Designing a minibinder against a bacterial sulfurtransferase

An arginine, long and positively charged, projects from a helix at one edge of this site on a sulfurtransferase from Pseudomonadota. Beside it lie prolines, aliphatic side chains and a polar rim. The binder is a helical protein of 70 residues. Every structure and outcome here is a computed prediction, not a laboratory measurement.

Target sequence: MEIILDKNGHLIDKEAWNLQVANQLAQTDNLKLTKQHEQIILAVRAIFEETGDTPPMRLLIKVLRQQLDDSIDSRYLYRLFPDGPVRLCSKYAGLPKPKHCM

Starting binder: GPSEEDEEYFEDLEFLLRLIRRSPDRKFYRNIFRSYAREIIQYFKKRGESSEFKPLAEELLEELEEEEEQ

Backbone model:
Amino acid sequence: MEIILDKNGHLIDKEAWNLQVANQLAQTDNLKLTKQHEQIILAVRAIFEETGDTPPMRLLIKVLRQQLDDSIDSRYLYRLFPDGPVRLCSKYAGLPKPKHCM
Amino acid sequence: GPSEEDEEYFEDLEFLLRLIRRSPDRKFYRNIFRSYAREIIQYFKKRGESSEFKPLAEELLEELEEEEEQ
Repeated sequence: MEIILDKNGHLIDKEAWNLQVANQLAQTDNLKLTKQHEQIILAVRAIFEETGDTPPMRLLIKVLRQQLDDSIDSRYLYRLFPDGPVRLCSKYAGLPKPKHCM
Repeated sequence: GPSEEDEEYFEDLEFLLRLIRRSPDRKFYRNIFRSYAREIIQYFKKRGESSEFKPLAEELLEELEEEEEQ
């Protein structure tokens, strides 16, 4: 599958995205996606599709606590997505660079 | 300019309005965010009636009340 990225490493055609693409993007950062990663990436995509924007981490956590596990917090997200959970999730979700840069 | 807390609450308020208005799953997000949305609304009410964020907070309150009517 051809993957066309912009200069920030984000997918240009969001409609070409699937979980295989997400894994390929994560490999460029030496990160192997688990089911936990995939669930979070899908949640971010769903919110983006509804709002046109990625959620700030505070709001994402509230969604994930309801959808997945009430114990989820920022430490959990940084463990799965080092250096910037919202930034890495948006990248692996095939979405534009978020305004919050986290 | 506005404080860091004002800006964070404003960003959350604006995002919540878009999410609640546009989502086909509004009831889901209203349930998740009802308490936090009311916290934001109370925060801006305490900042006074001249706050430029008050009209947006009132819009969010209207969206929450629509759900309660159902």

The binder's first helix runs past target Arg58, Leu59 and Thr51, while its second covers target Lys62, Val63 and Gln66. All mutations are in the binder, and each mutant is compared with the parent sequence, the best design so far.

Q: What happens with Glu8 to Lys, Asp12 to Asn and Phe28 to Tyr?

A: The mutant scores far below the parent sequence and has no reliable pose. Glu8 and Asp12 both formed salt bridges with target Arg58, while Phe28 lay against target Gln66 and Gln67. Removing both acids and adding a positive charge probably disfavors the arginine.

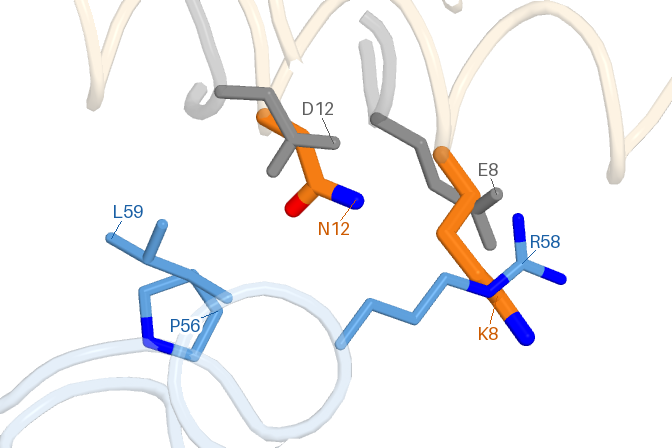
Asp12 to Asn and Glu8 to Lys near target Arg58 and Leu59, with old side chains gray, new ones orange and target residues blue. These views use one predicted model apiece and draw its polar contacts as dashes; the text counts only contacts that most of the models share.

Q: How about Leu19 to Tyr, Ile32 to Gln and Phe33 to Met?

A: These are expected to hurt badly, and the model cannot place the binder confidently. Leu19 touched target Thr51, and both second-helix residues covered target Lys62 and Val63. Added bulk and polarity may spoil this largely nonpolar fit.

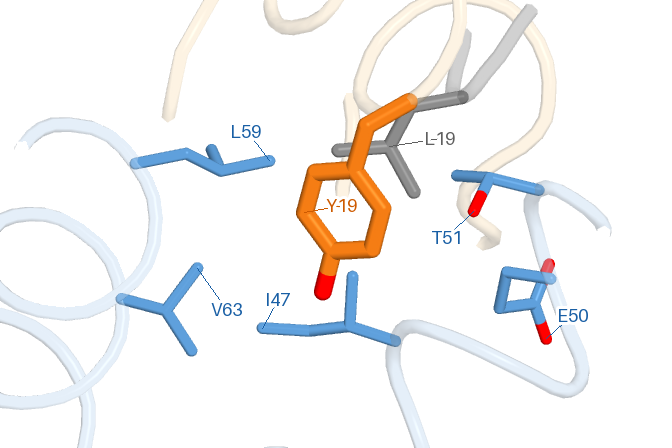
Leu19 to Tyr beside target Ile47, Glu50 and Thr51.

Q: What follows from Glu11 to Ile, Phe15 to Tyr and Leu16 to Glu?

A: The set is predicted to destabilize the complex. Ile11 gains contact with target His100, but Tyr15 loses the phenylalanine's hold on target Ile47 and Thr51. Glu16 gives up target Leu59, plausibly because a charge suits that greasy neighbor poorly.

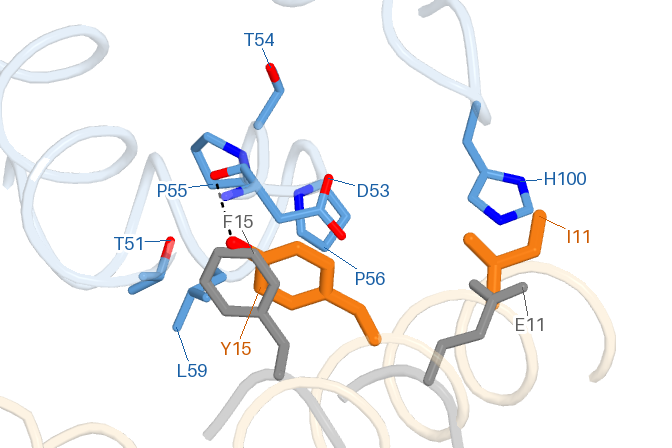
Phe15 to Tyr and Glu11 to Ile, with target Thr51, Pro55, Leu59 and His100.

Q: What do Arg26 to Lys, Ser35 to Asn and Phe53 to Ala do?

A: They are expected to help, and all three enter the parent sequence. None steadily touches the target, before or after. Target Glu50 gains contact with binder Arg22 and loses a hydrogen bond to binder Ser23, which does not clearly explain the gain.

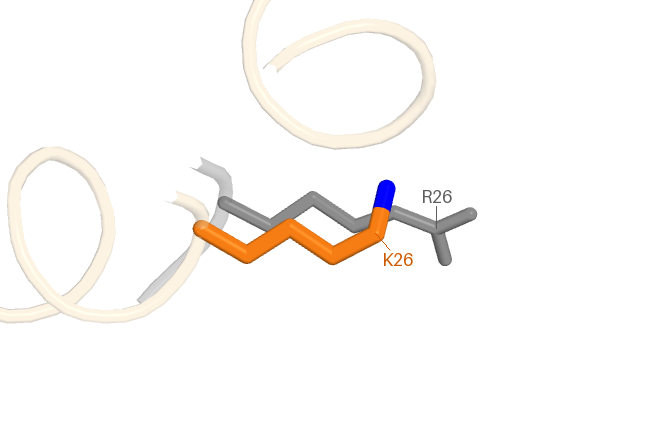
Arg26 to Lys, with no target residue near enough to draw.

Q: Where do Glu8 to Tyr, Asp12 to Gln and Phe33 to Val lead?

A: They land far below the parent sequence, with no dependable pose. Gln12 cannot reproduce the salt bridge to target Arg58, and Tyr8 removes the neighboring acid. Valine may also be too short to cover target Leu59, Lys62 and Val63 as Phe33 did.

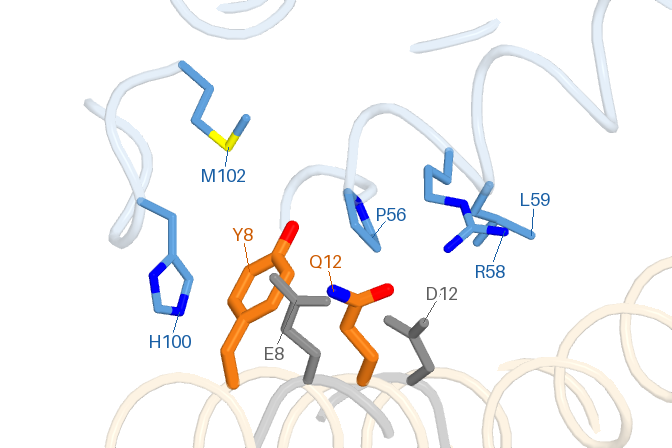
Asp12 to Gln and Glu8 to Tyr near target Arg58, Leu59 and His100.

Q: And Glu8 to Asp, Leu19 to Val and Tyr29 to Met?

A: Severe destabilization is predicted, leaving the pose uncertain. Asp8 keeps its charge but has less reach toward target Arg58. Val19 shortens a side chain that met target Glu50 and Thr51, and Met29 lacks the hydroxyl for Tyr29's hydrogen bond to Glu50. Any of these could contribute.

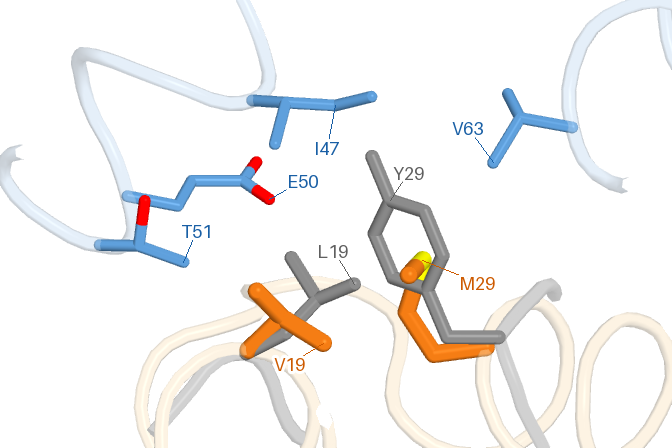
Tyr29 to Met and Leu19 to Val, overlaid on the parent pose near target Glu50, Thr51 and Val63.

Q: What comes of Phe15 to Asn, Phe28 to Arg and Ile32 to Val?

A: The combination is expected to hurt greatly, and no convincing arrangement emerges. Phe15 spread across target Ile47, Pro55, Pro56 and Leu59, while Phe28 and Ile32 shared target Val63 and Gln66. Replacing both rings with polar groups probably sacrifices too much hydrophobic contact.

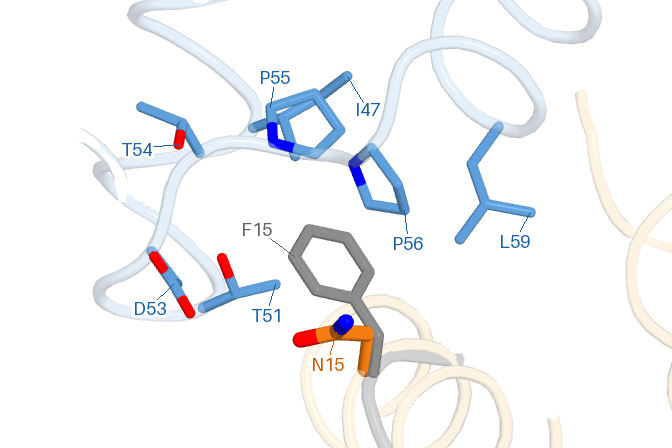
Phe15 to Asn, overlaid on the parent pose among target Ile47, Pro55, Pro56 and Leu59.

Q: How do Asp12 to Glu, Arg18 to Pro and Phe33 to Lys fare?

A: They score far below the parent sequence, with no trustworthy pose. Glu12 preserves the charge facing target Arg58 but alters its reach. Proline removes Arg18's hydrogen bond to the backbone of target Thr51 and may break the helix. Lys33 puts a positive charge where a ring met target Lys62.

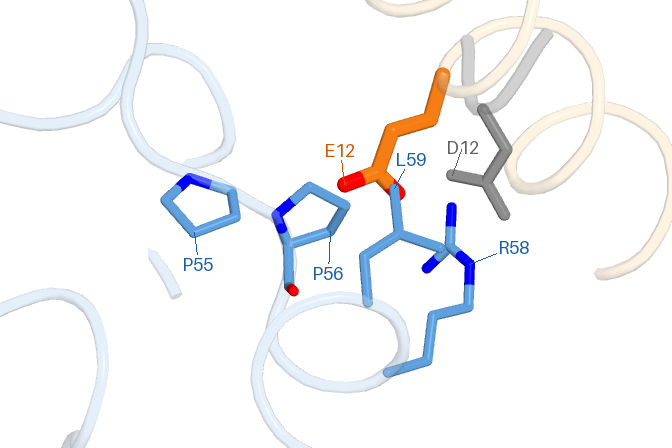
Asp12 to Glu, overlaid on the parent pose beside target Arg58 and Leu59.

Q: What does Glu8 to Asn do alone?

A: It is predicted to stabilize the complex and is carried forward. Asn8 still rests against target Arg58, though a backbone hydrogen bond disappears. Binder Glu11 now forms a salt bridge with that arginine, and binder Phe28 reaches target Gln67. The small amide may leave room for better charge pairing nearby.

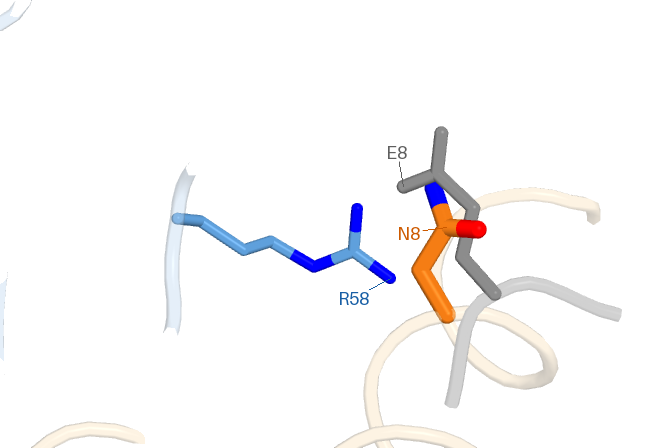
Glu8 to Asn beside target Arg58.

Q: What about Phe15 to Met, Arg18 to Ile and Ile32 to Val?

A: This mutant scores above the parent sequence and replaces it. Met15 covers less than the ring did but keeps target Asp53, Pro55 and Leu59. Ile18 trades a salt bridge with target Asp53 and a hydrogen bond for packing against target Thr51, while Val32 retains only target Gln66. Elsewhere, binder Glu11 gains a hydrogen bond to target His100 and binder Leu19 meets target Glu50. The helix may sit better, but no single mutation can take the credit.

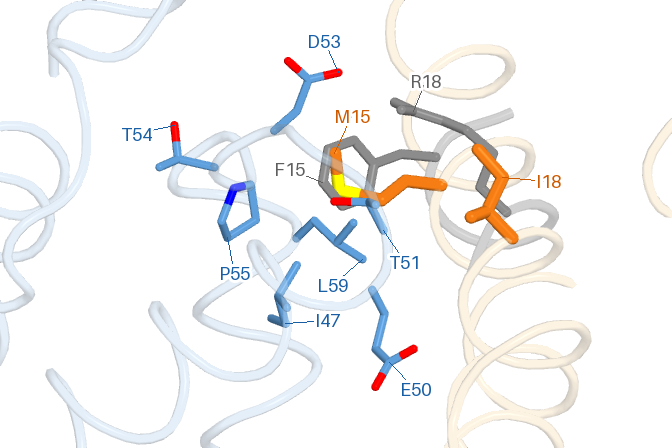
Phe15 to Met and Arg18 to Ile near target Thr51, Asp53, Pro55 and Leu59.

Q: Does Glu59 to Ser change anything?

A: It scores about level, so the parent sequence stays. Neither side chain at this third-helix position makes lasting contact with the target.

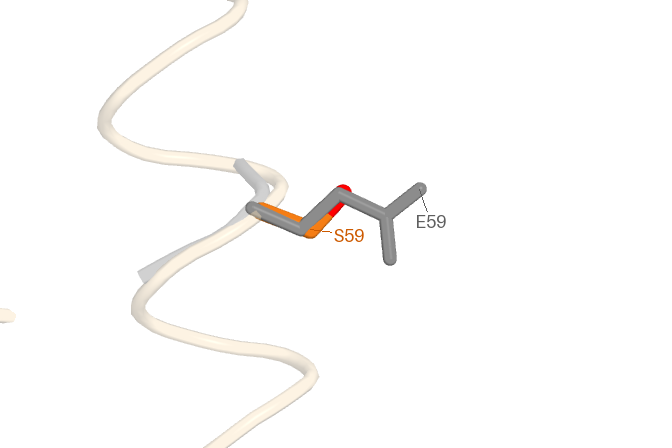
Glu59 to Ser, with no target residue within drawing range.

Q: What is the effect of Ser51 to Ala, Pro55 to Arg and Glu68 to Asp?

A: These are expected to hurt. They sit in the binder's third helix and the loop before it, without steady target contact. Binder Glu11 loses its hydrogen bond to target His100, but the contacts do not show why.

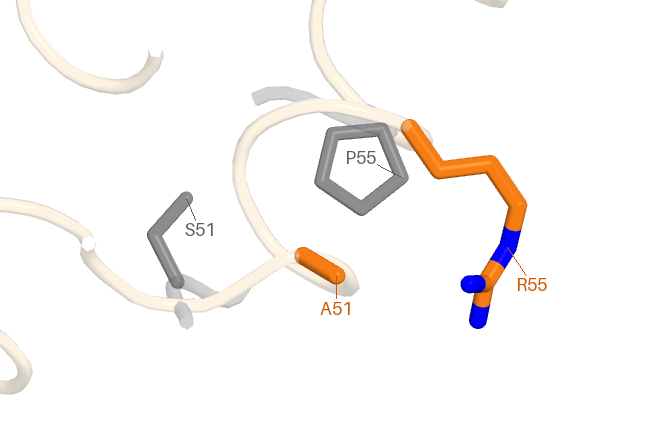
Ser51 to Ala and Pro55 to Arg, with the old binder overlaid on the new pose and no target residue nearby.

Q: How does the binder take Asp12 to Ser, Leu16 to Arg and Val32 to Thr?

A: The mutant is predicted to destabilize the complex sharply, and its pose is unresolved. Ser12 cannot form the salt bridge with target Arg58. Arg16 brings charge to a spot that touched target Leu59, and Thr32 adds polarity beside target Gln66. The first two changes seem the likelier causes.

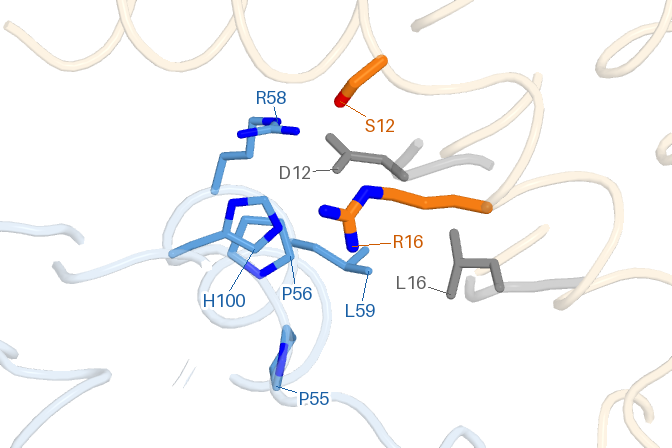
Leu16 to Arg and Asp12 to Ser, overlaid on the parent pose near target Arg58 and Leu59.

Q: What results from Leu19 to Val, Tyr29 to Gln and Glu39 to Ala?

A: The score falls far below the parent sequence, with no secure placement. Leu19 had reached target Ile47, Glu50 and Thr51, Tyr29 covered target Val63, and Glu39 paired with target Lys62. Smaller side chains probably weaken both the packing and the charge pairing.

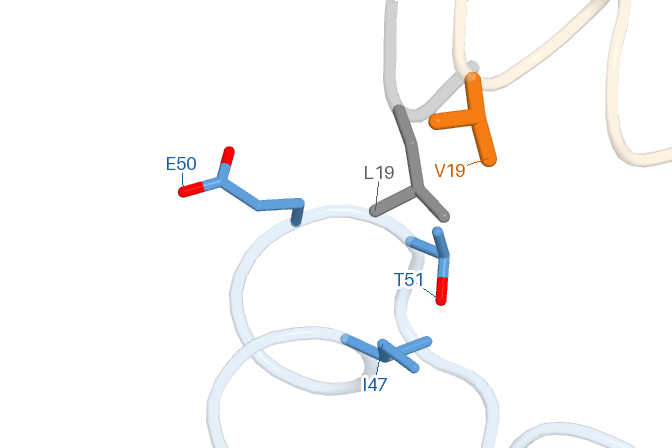
Leu19 to Val, overlaid on the parent pose beside target Ile47, Glu50 and Thr51.

Q: And Asn8 to Val, Arg22 to Val and Asn31 to Asp?

A: They are expected to hurt considerably. Asn8 hydrogen-bonds to target Arg58 in the current parent sequence, and Val8 keeps only the packing and a backbone bond. Val22 touches target Glu50 but loses the hydrogen bond to its backbone, while Asp31 still just grazes target Gln66. Binder Glu11 also loses its links to target Arg58 and His100, suggesting a loosened polar network.

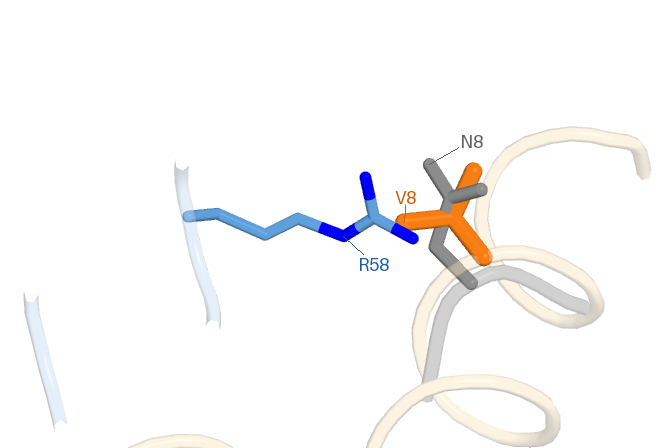
Asn8 to Val beside target Arg58.

Q: What does Asn31 to Tyr do by itself?

A: It scores below the parent sequence. The ring rests against target Gln66, which the asparagine only brushed, and binder Met15 and Phe33 gain contacts. However, binder Asn8 loses a hydrogen bond to target Arg58, Leu16 leaves target Leu59, and Leu19 leaves target Ile47. The added bulk may shift the first helix.

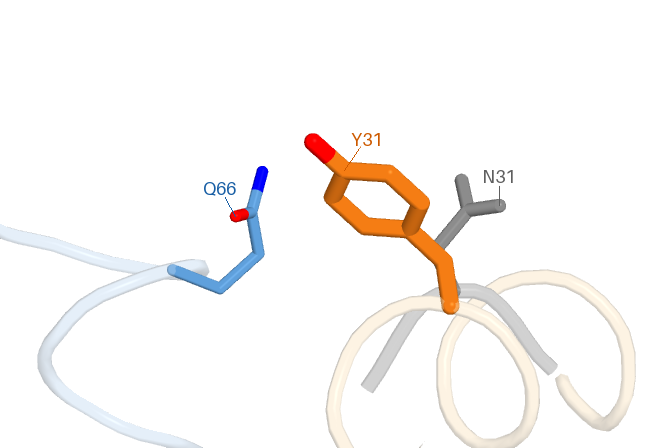
Asn31 to Tyr beside target Gln66.

The best design overall carries Glu8 to Asn, Phe15 to Met, Arg18 to Ile, Arg26 to Lys, Ile32 to Val, Ser35 to Asn and Phe53 to Ala. It scores far above the starting binder, and its interface is predicted with confidence.

Final binder: GPSEEDENYFEDLEMLLILIRRSPDKKFYRNVFRNYAREIIQYFKKRGESSEAKPLAEELLEELEEEEEQ

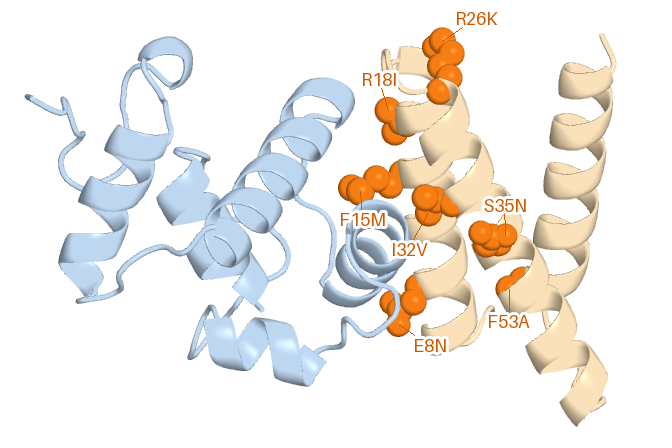
The final complex, with the target pale blue, the binder pale orange and side chains that differ from the start as orange spheres.

What does this target want from a binder? Around target Arg58, the predictions favor a small amide at binder position 8 and acids at 11 and 12, with Glu11 also reaching target His100. Across the patch from target Ile47 to Leu59, they favor nonpolar side chains: Met15, Leu16, Ile18 and Leu19, with Arg22 bonding to the backbone of target Glu50. On the second helix, they favor aromatic Phe28, Tyr29 and Tyr36 and compact Val32 over the stretch from target Leu59 to Gln67, with Asn35 bonding to target Gln66 and Glu39 pairing with target Lys62.

The predictions argue against tyrosine at binder position 31, charge at 16, and replacing Asp12, Leu19, Tyr29 or Phe33. Only the first of these warnings rests on a single mutation, so the rest are inferences from combinations.